Designing a minibinder against pantothenate synthetase

A phenylalanine stands out from one strand of pantothenate synthetase from Burkholderiales, its aromatic ring next to a short helix. That part of the target is the setting for these changes to a 64-residue minibinder. The structures and binding effects described here may be plausible, but all are computed and none is measured.

The target sequence: MRTLVNVHIPHEPFNTLMRNGSVGAVIEQIIQECKPEVIYFTEQSRRRGAVLVVDIAQPGDLPSIAEPWFLKFNAECEFRIAMKPEDLQKAELDRLGAKWK

The starting binder: MKRILTVYEDIDGMSEEEIQELIEELVEAFYKWKKSLSKAEGKDLEGSLSMKKDGNTLTIISTI

Predicted starting complex, target first:
């Protein structure tokens, strides 16, 4: 099942890793292990973050996705099930279409 | 270090039996995670699991 992951990254240890030049290598290691479909890095309201889309087999996989972010960045993680347009159309689009008539 | 993991599940169209199975899977996943972390740190870690149903959204907050 495809899942949207929001990662909230505190200033430390991120800033220390950036100053010593190692932050890129840490992120690259996480990407190689997690293998997200997409990843974007964000900054909003003075807060760094990342947004990932990952495909997981079961809810028990979520801690494995989050743990590298916890350990390397002291982060917080939020997960949301992402519904693709084709999943919506496959399931209930004909009934939802009645609303638009 | 406090690990906060939040999950938002869309339960629209799920039966009560399907919702119960999902809850049981999430509870099992939490205790397996807590046990694995406790082994790695060499002590029994404390943690909490809370669940809230709000309309068609089940919110699960895990803290260890």
């Amino acid at each position: 099942m495809r899942t949207l992951v929001n990662v909230h990254i505190p200033h430390e240890p991120f800033n220390t890793l950036m100053r010593n030049g190692s932050v890129g290598a840490v992120i690259e290691q996480i990407i190689q292990e997690c293998k997200p479909e997409v990843i974007y890095f964000t900054e909003q309201s003075r807060r760094r973050g990342a947004v990932l889309v990952v495909d997981i087999a079961q809810p028990g996989d979520l801690p494995s996705i989050a743990e590298p972010w916890f350990l390397k960045f002291n982060a917080e993680c939020e997960f949301r099930i992402a519904m693709k347009p084709e999943d919506l159309q496959k399931a209930e689009l004909d009934r939802l279409g009645a609303k638009w008539k | 270090m406090k690990r906060i993991l939040t999950v938002y599940e869309d339960i629209d169209g799920m039966s009560e039996e399907e919702i119960q199975e999902l809850i049981e899977e999430l509870v099992e996943a939490f205790y397996k995670w807590k046990k694995s972390l406790s082994k790695a740190e060499g002590k029994d870690l404390e943690g909490s699991l809370s669940m809230k149903k709000d309309g068609n959204t089940l919110t699960i907050i895990s803290t260890i």

Every substitution is in the binder. Each mutant is built from, and compared with, the best design so far, called the reference. At first this is the starting binder, which the modelling cannot place on the target with confidence.

1. Does L5→M/E9→W improve complementarity with the target? Yes, predicted binding improves greatly, and this mutant becomes the reference. The binder now settles into a definite position. On its first strand, M5 rests against target L62, P63 and F79, while W9 meets target M1, P59 and I81. A flexible methionine and a broad indole ring plausibly suit these nonpolar surfaces, though their contributions cannot be separated.

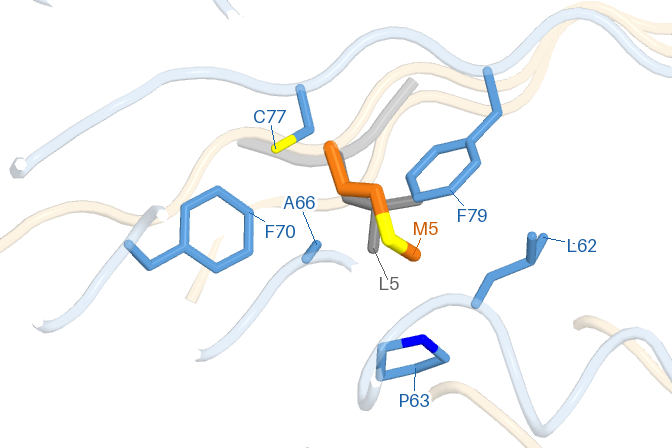
L5→M near target L62, P63 and F79, with the old side chain gray, the new one orange and target residues blue. These views use one predicted model apiece and draw its polar contacts as dashes; only those that persist from model to model count as bonds in the text.

2. Would L26→Y/S38→D make the binder better? Probably not; it looks about the same, and the reference stays. Both positions lie in the binder's first helix. Y26 leans on target P59 as leucine did, and neither serine nor aspartate at 38 keeps hold of the target. Binder V7 picks up target I81, without evident benefit.

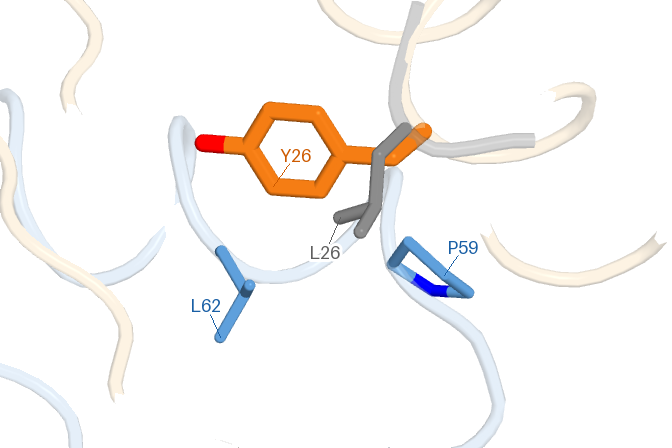
L26→Y beside target P59 and L62.

3. Does I4→R/L26→Y hurt binding? No, predicted binding is essentially unchanged, and the mutant is set aside. R4 keeps isoleucine's contact with target E76 and its backbone hydrogen bond to target C77, a bond that needs no particular side chain. Y26 shifts from target P59 to L62, while binder E25 reaches P59 and V7 reaches target I81.

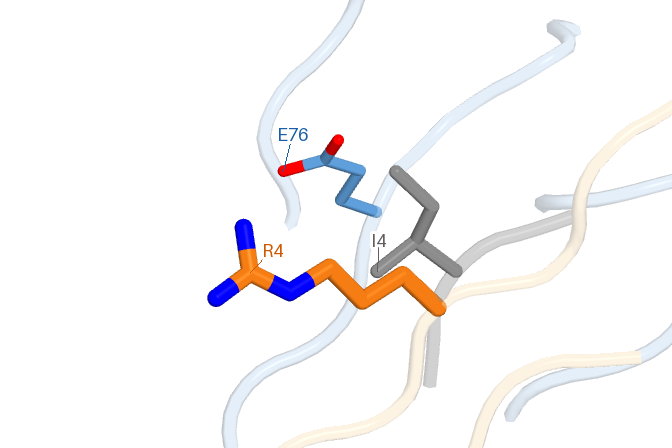
I4→R beside target E76.

4. Does M1→S/S38→D improve the fit to the target? Yes, predicted binding improves, making this the new reference. The binder's terminal methionine lay against target F70 and L71, whereas serine has no lasting contact, and position 38 still has none. The contacts do not explain the gain.

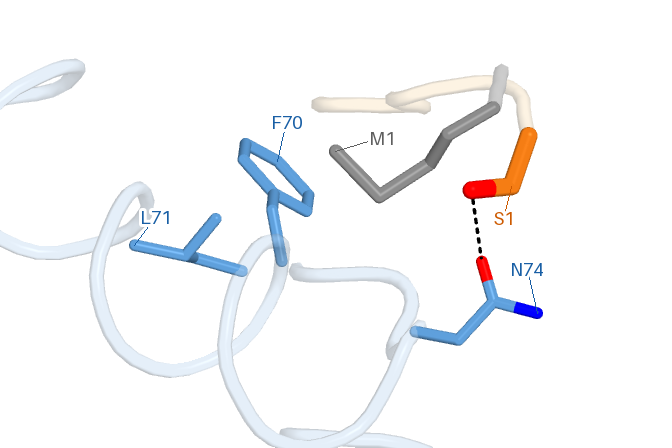
M1→S near target F70, L71 and N74.

5. Would W9→I/D10→P make the binder better? Probably not; it looks worse and is dropped. The smaller I9 retains target I81 but no longer spans to target M1 and P59. P10 nestles against target I81 and M83, but gives up aspartate's contact with target A82 and its backbone hydrogen bond to I81. Either change could be responsible.

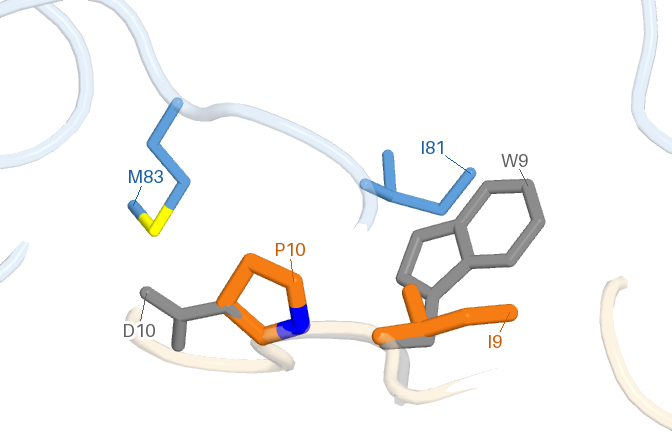
W9→I/D10→P near target I81 and M83, with the old binder laid onto the new pose.

6. Does I4→L/L22→M/E25→M hurt binding? Yes, predicted binding worsens, so the reference stands. L4 preserves the contacts with target E76 and C77. The helix methionines reach target L88, where their predecessors only grazed target P59. Binder V7, Y8 and E18 also gain contacts, but W9 loses target M1. More contact need not mean a better fit.

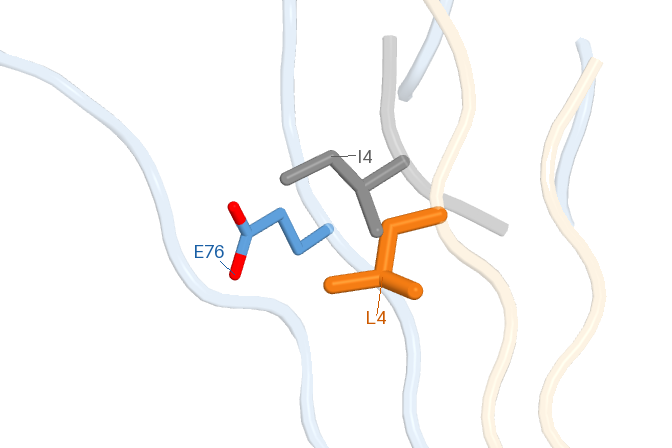
I4→L beside target E76.

7. Does L26→F/A29→V improve complementarity? No, predicted binding is about the same, and neither substitution is kept. F26 adds target L62 to its contact with P59, and V29 presses on target P59, G60 and P63, which alanine only brushed. Extra nonpolar bulk seems to be tolerated here without being rewarded.

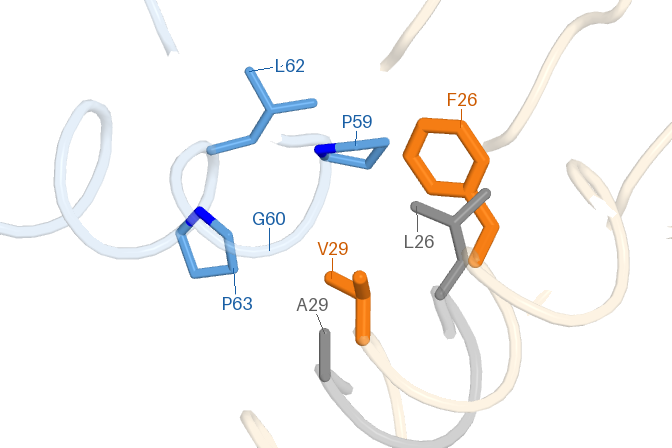
L26→F/A29→V near target P59, G60, L62 and P63.

8. Would I4→V/M5→Q make the binder better? Probably not; it looks far worse and is discarded. Q5 touches the same target L62, P63 and F79 as methionine, but burying a polar amide among them is likely costly. V4 stays on target E76 yet loses the backbone bond to target C77, and binder W33 slips off target F70.

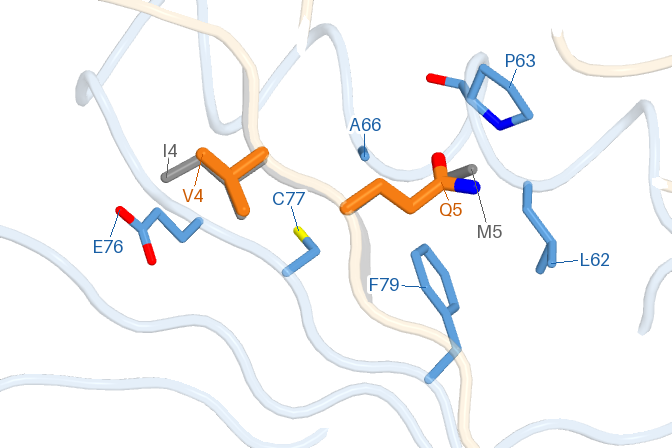
I4→V/M5→Q near target L62, P63, E76, C77 and F79, with the old binder laid onto the new pose.

9. Does K2→Y/R3→N hurt binding? Yes, predicted binding falls sharply, and the reference holds. Position 2 has no stable partner before or after. R3, on the binder's first strand, lay along target F70 and formed a salt bridge with target E67. Short, neutral asparagine keeps only F70, so the missing charge pair is a likely cause.

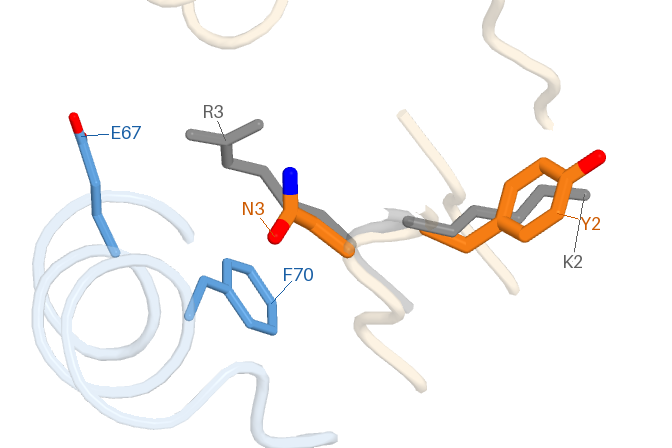
K2→Y/R3→N near target E67 and F70.

10. Does R3→N/E25→N improve the fit? No, predicted binding is again much worse, and the mutant is dropped. N25 sits more firmly on target P59 than glutamate did, but N3 once more loses target E67. The same result with a different companion substitution strengthens the case for arginine at 3.

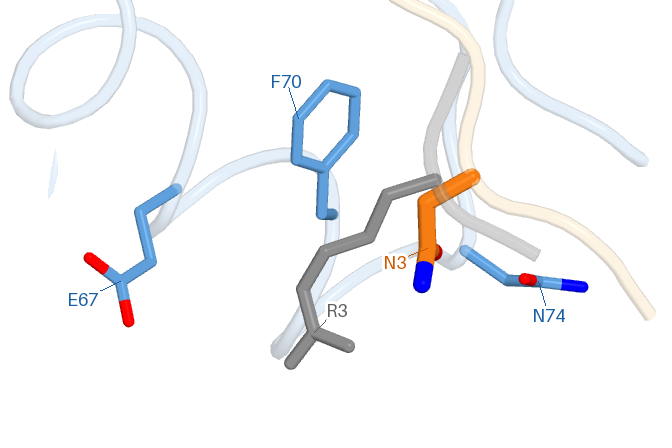
R3→N near target E67, F70 and N74.

11. Would V7→L/L26→M/A29→L make the binder better? Probably not; it looks far worse and is not kept. L7 adds target I81 to valine's partners, target L62 and F79. M26 stays on target P59, and L29 rests on P59 but loses alanine's light touch on target G60 and P63. Crowding between strand and helix is possible, though the contacts reveal no clear cause.

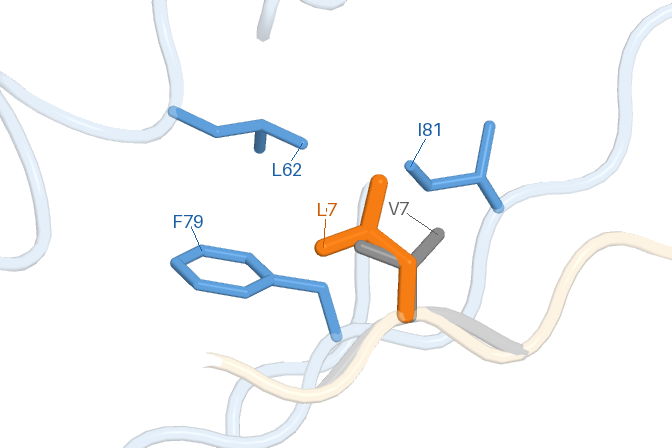
V7→L near target L62, F79 and I81, with the old binder laid onto the new pose.

12. Does R3→F/Y8→D hurt binding? Yes, the prediction is far worse, and the reference remains. The mutant cannot be placed reliably at all. Phenylalanine cannot replace the salt bridge to target E67. Y8 had lain against target R80 while its backbone bonded to target F79 and I81; aspartate lacks that ring and tends to favor strands less. Either loss might unseat the binder.

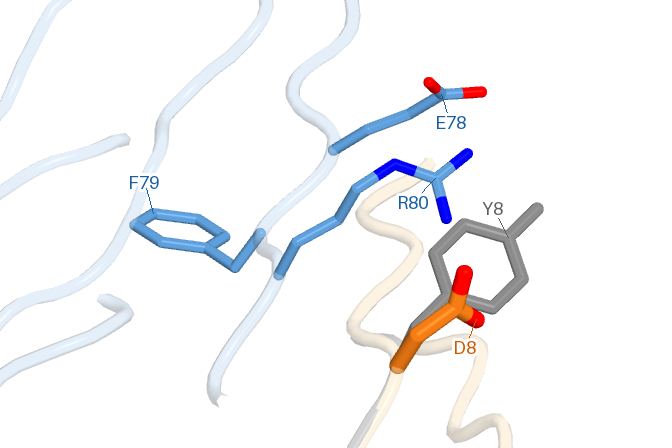
Y8→D near target E78, F79 and R80, with the mutant laid onto the reference's pose.

13. Does L22→V/L37→F improve complementarity? No, predicted binding worsens greatly, and both are dropped. V22 loses leucine's faint contact with target P59, while F37 only skims target E67, as leucine did. Binder A29 gains target G60, but R3 no longer lies against E67. These helix substitutions may therefore act indirectly, by disturbing the arginine.

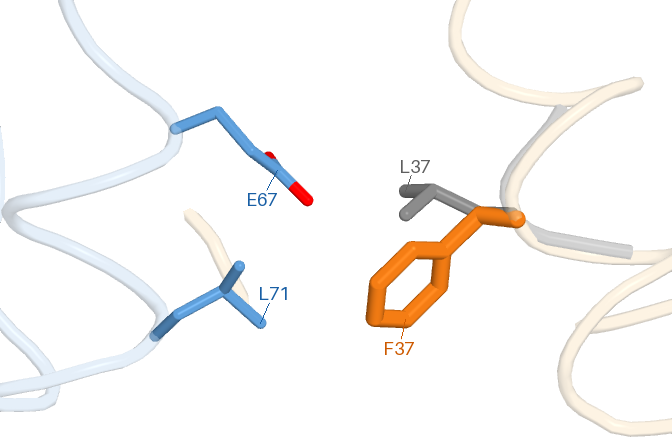
L37→F near target E67 and L71, with the old binder laid onto the new pose.

14. Would D10→L/W33→F make the binder better? Probably not; it looks worse, leaving the reference in place. L10 reaches target M83 but loses target A82 and the backbone bond to target I81. In the helix, F33 still covers target P63 and F70 and touches E67, but lacks the ring NH with which tryptophan can hydrogen-bond to that glutamate. R3 also loosens from E67, and new contacts from binder M5 and F30 apparently do not compensate.

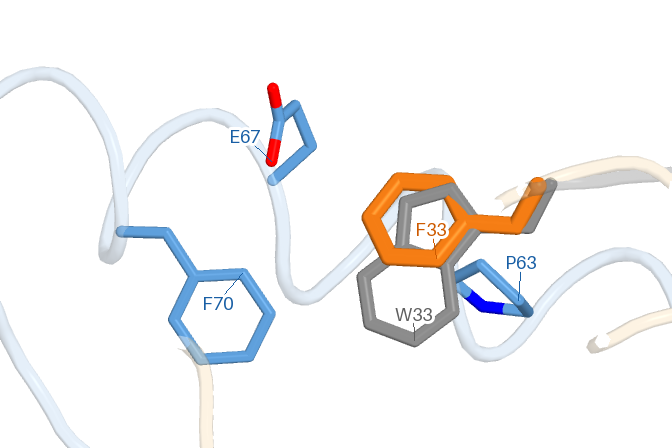
W33→F near target P63, E67 and F70.

15. Does K2→Y/L22→V hurt binding? Yes, predicted binding is weaker, and the mutant is set aside. Y2 just grazes target A75, where lysine had no regular partner, and V22 again falls away from target P59. Such small shifts explain little; valine's weaker preference for helices may contribute.

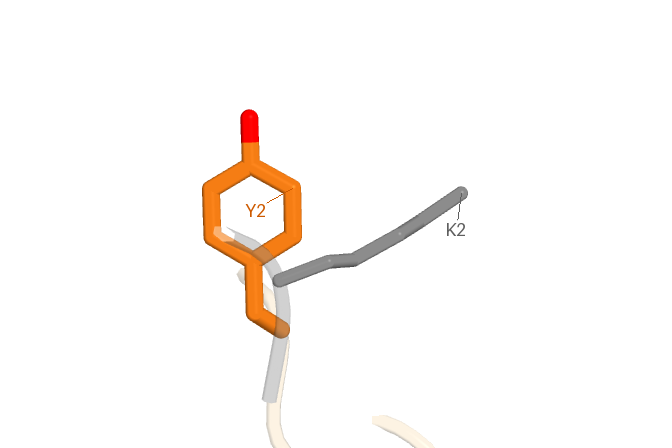
K2→Y, with no target residue close enough to be drawn.

16. Does K2→F/R3→K/M5→L improve the fit? No, predicted binding is far worse, so the reference stays. No dependable pose emerges. Lysine keeps the positive charge but may not reproduce arginine's hold on target E67 and F70. Branched leucine, also present in the starting binder, may fit target L62, P63 and F79 less well than methionine. With F2 added too, the blame cannot be assigned.

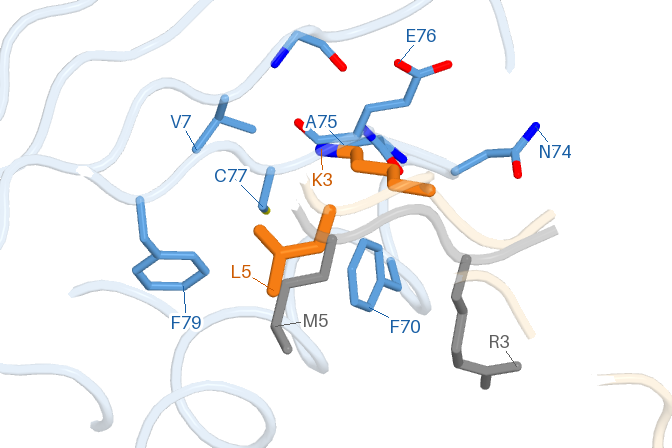
R3→K/M5→L near target F70, C77 and F79, with the mutant laid onto the reference's pose.

17. Would M5→N/E25→Q/L37→I make the binder better? Probably not; it looks far worse and is discarded. Q25 and I37 remain at the fringes of target P59 and E67, respectively. Short, polar N5 loses target L62 and P63 and only brushes target A66, C77 and F79. Binder I4 loses its backbone bond to C77 and W33 leaves target F70, echoing the glutamine mutant and suggesting that M5 helps seat both strand and helix.

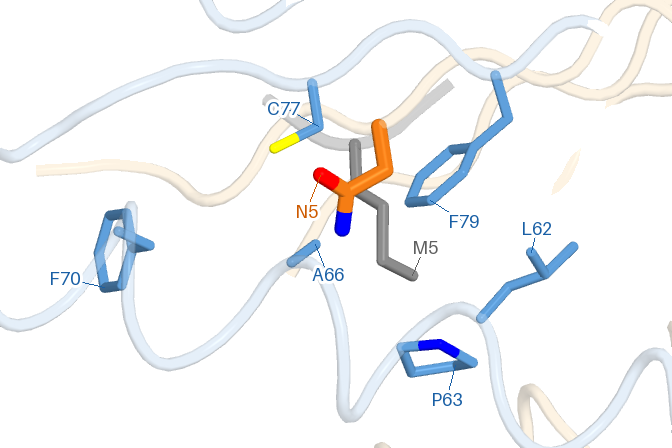
M5→N near target L62, P63, A66, C77 and F79.

18. Does I4→R/D10→P/D12→I hurt binding? No, it is predicted to help, and this mutant becomes the reference. R4 keeps target E76 and C77, and P10 again trades the backbone bond to target I81 for nonpolar contact with I81 and M83. In the loop beyond, I12 lies against target M83 and L88, where aspartate had no steady partner. This added hydrophobic contact is an appealing explanation, but no mutant tests it alone.

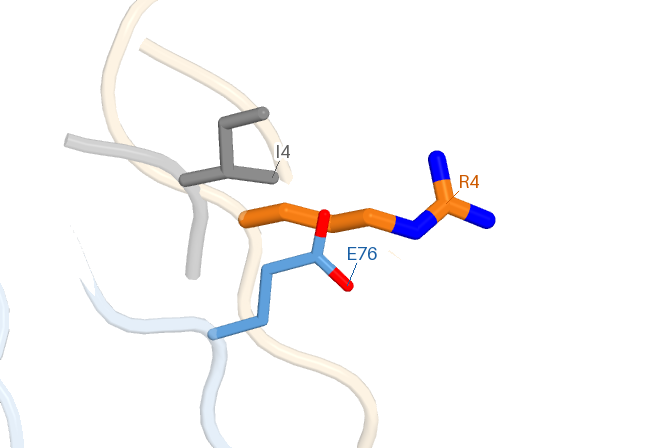
I4→R beside target E76.

The best design overall carries M1→S/I4→R/L5→M/E9→W/D10→P/D12→I/S38→D. It is predicted to bind far better than the start, with a confidently modelled interface.

Its sequence: SKRRMTVYWPIIGMSEEEIQELIEELVEAFYKWKKSLDKAEGKDLEGSLSMKKDGNTLTIISTI

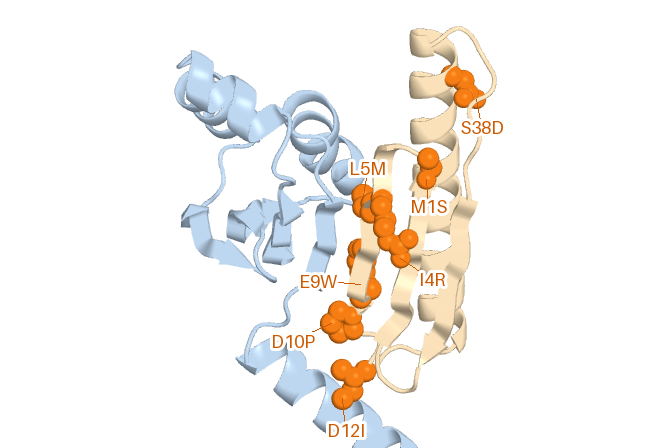
The whole final complex, with the target pale blue, the binder pale orange and side chains that differ from the start as orange spheres.

For this target, the predictions favor a binder strand whose backbone pairs, through R4, T6 and Y8, with target C77, F79 and I81. Along it they favor arginine at 3 for target E67 and F70, methionine at 5 and valine at 7 for the nonpolar surface around target L62 and F79, tyrosine at 8 against target R80, and tryptophan at 9 across target M1, P59 and I81. Nonpolar P10 and I12 extend the interface toward target M83 and L88. From the helix, W33 covers target P63 and F70, while position 26 accepts leucine or an aromatic ring near target P59.

The predictions argue most clearly against polar amides at 5 and against disturbing the pairing of R3 with target E67. Mutants with a smaller residue at 9 or 33, or with changes at 22 or 37, also fare worse, though always alongside other substitutions. Simply adding bulk to the helix brings no predicted gain.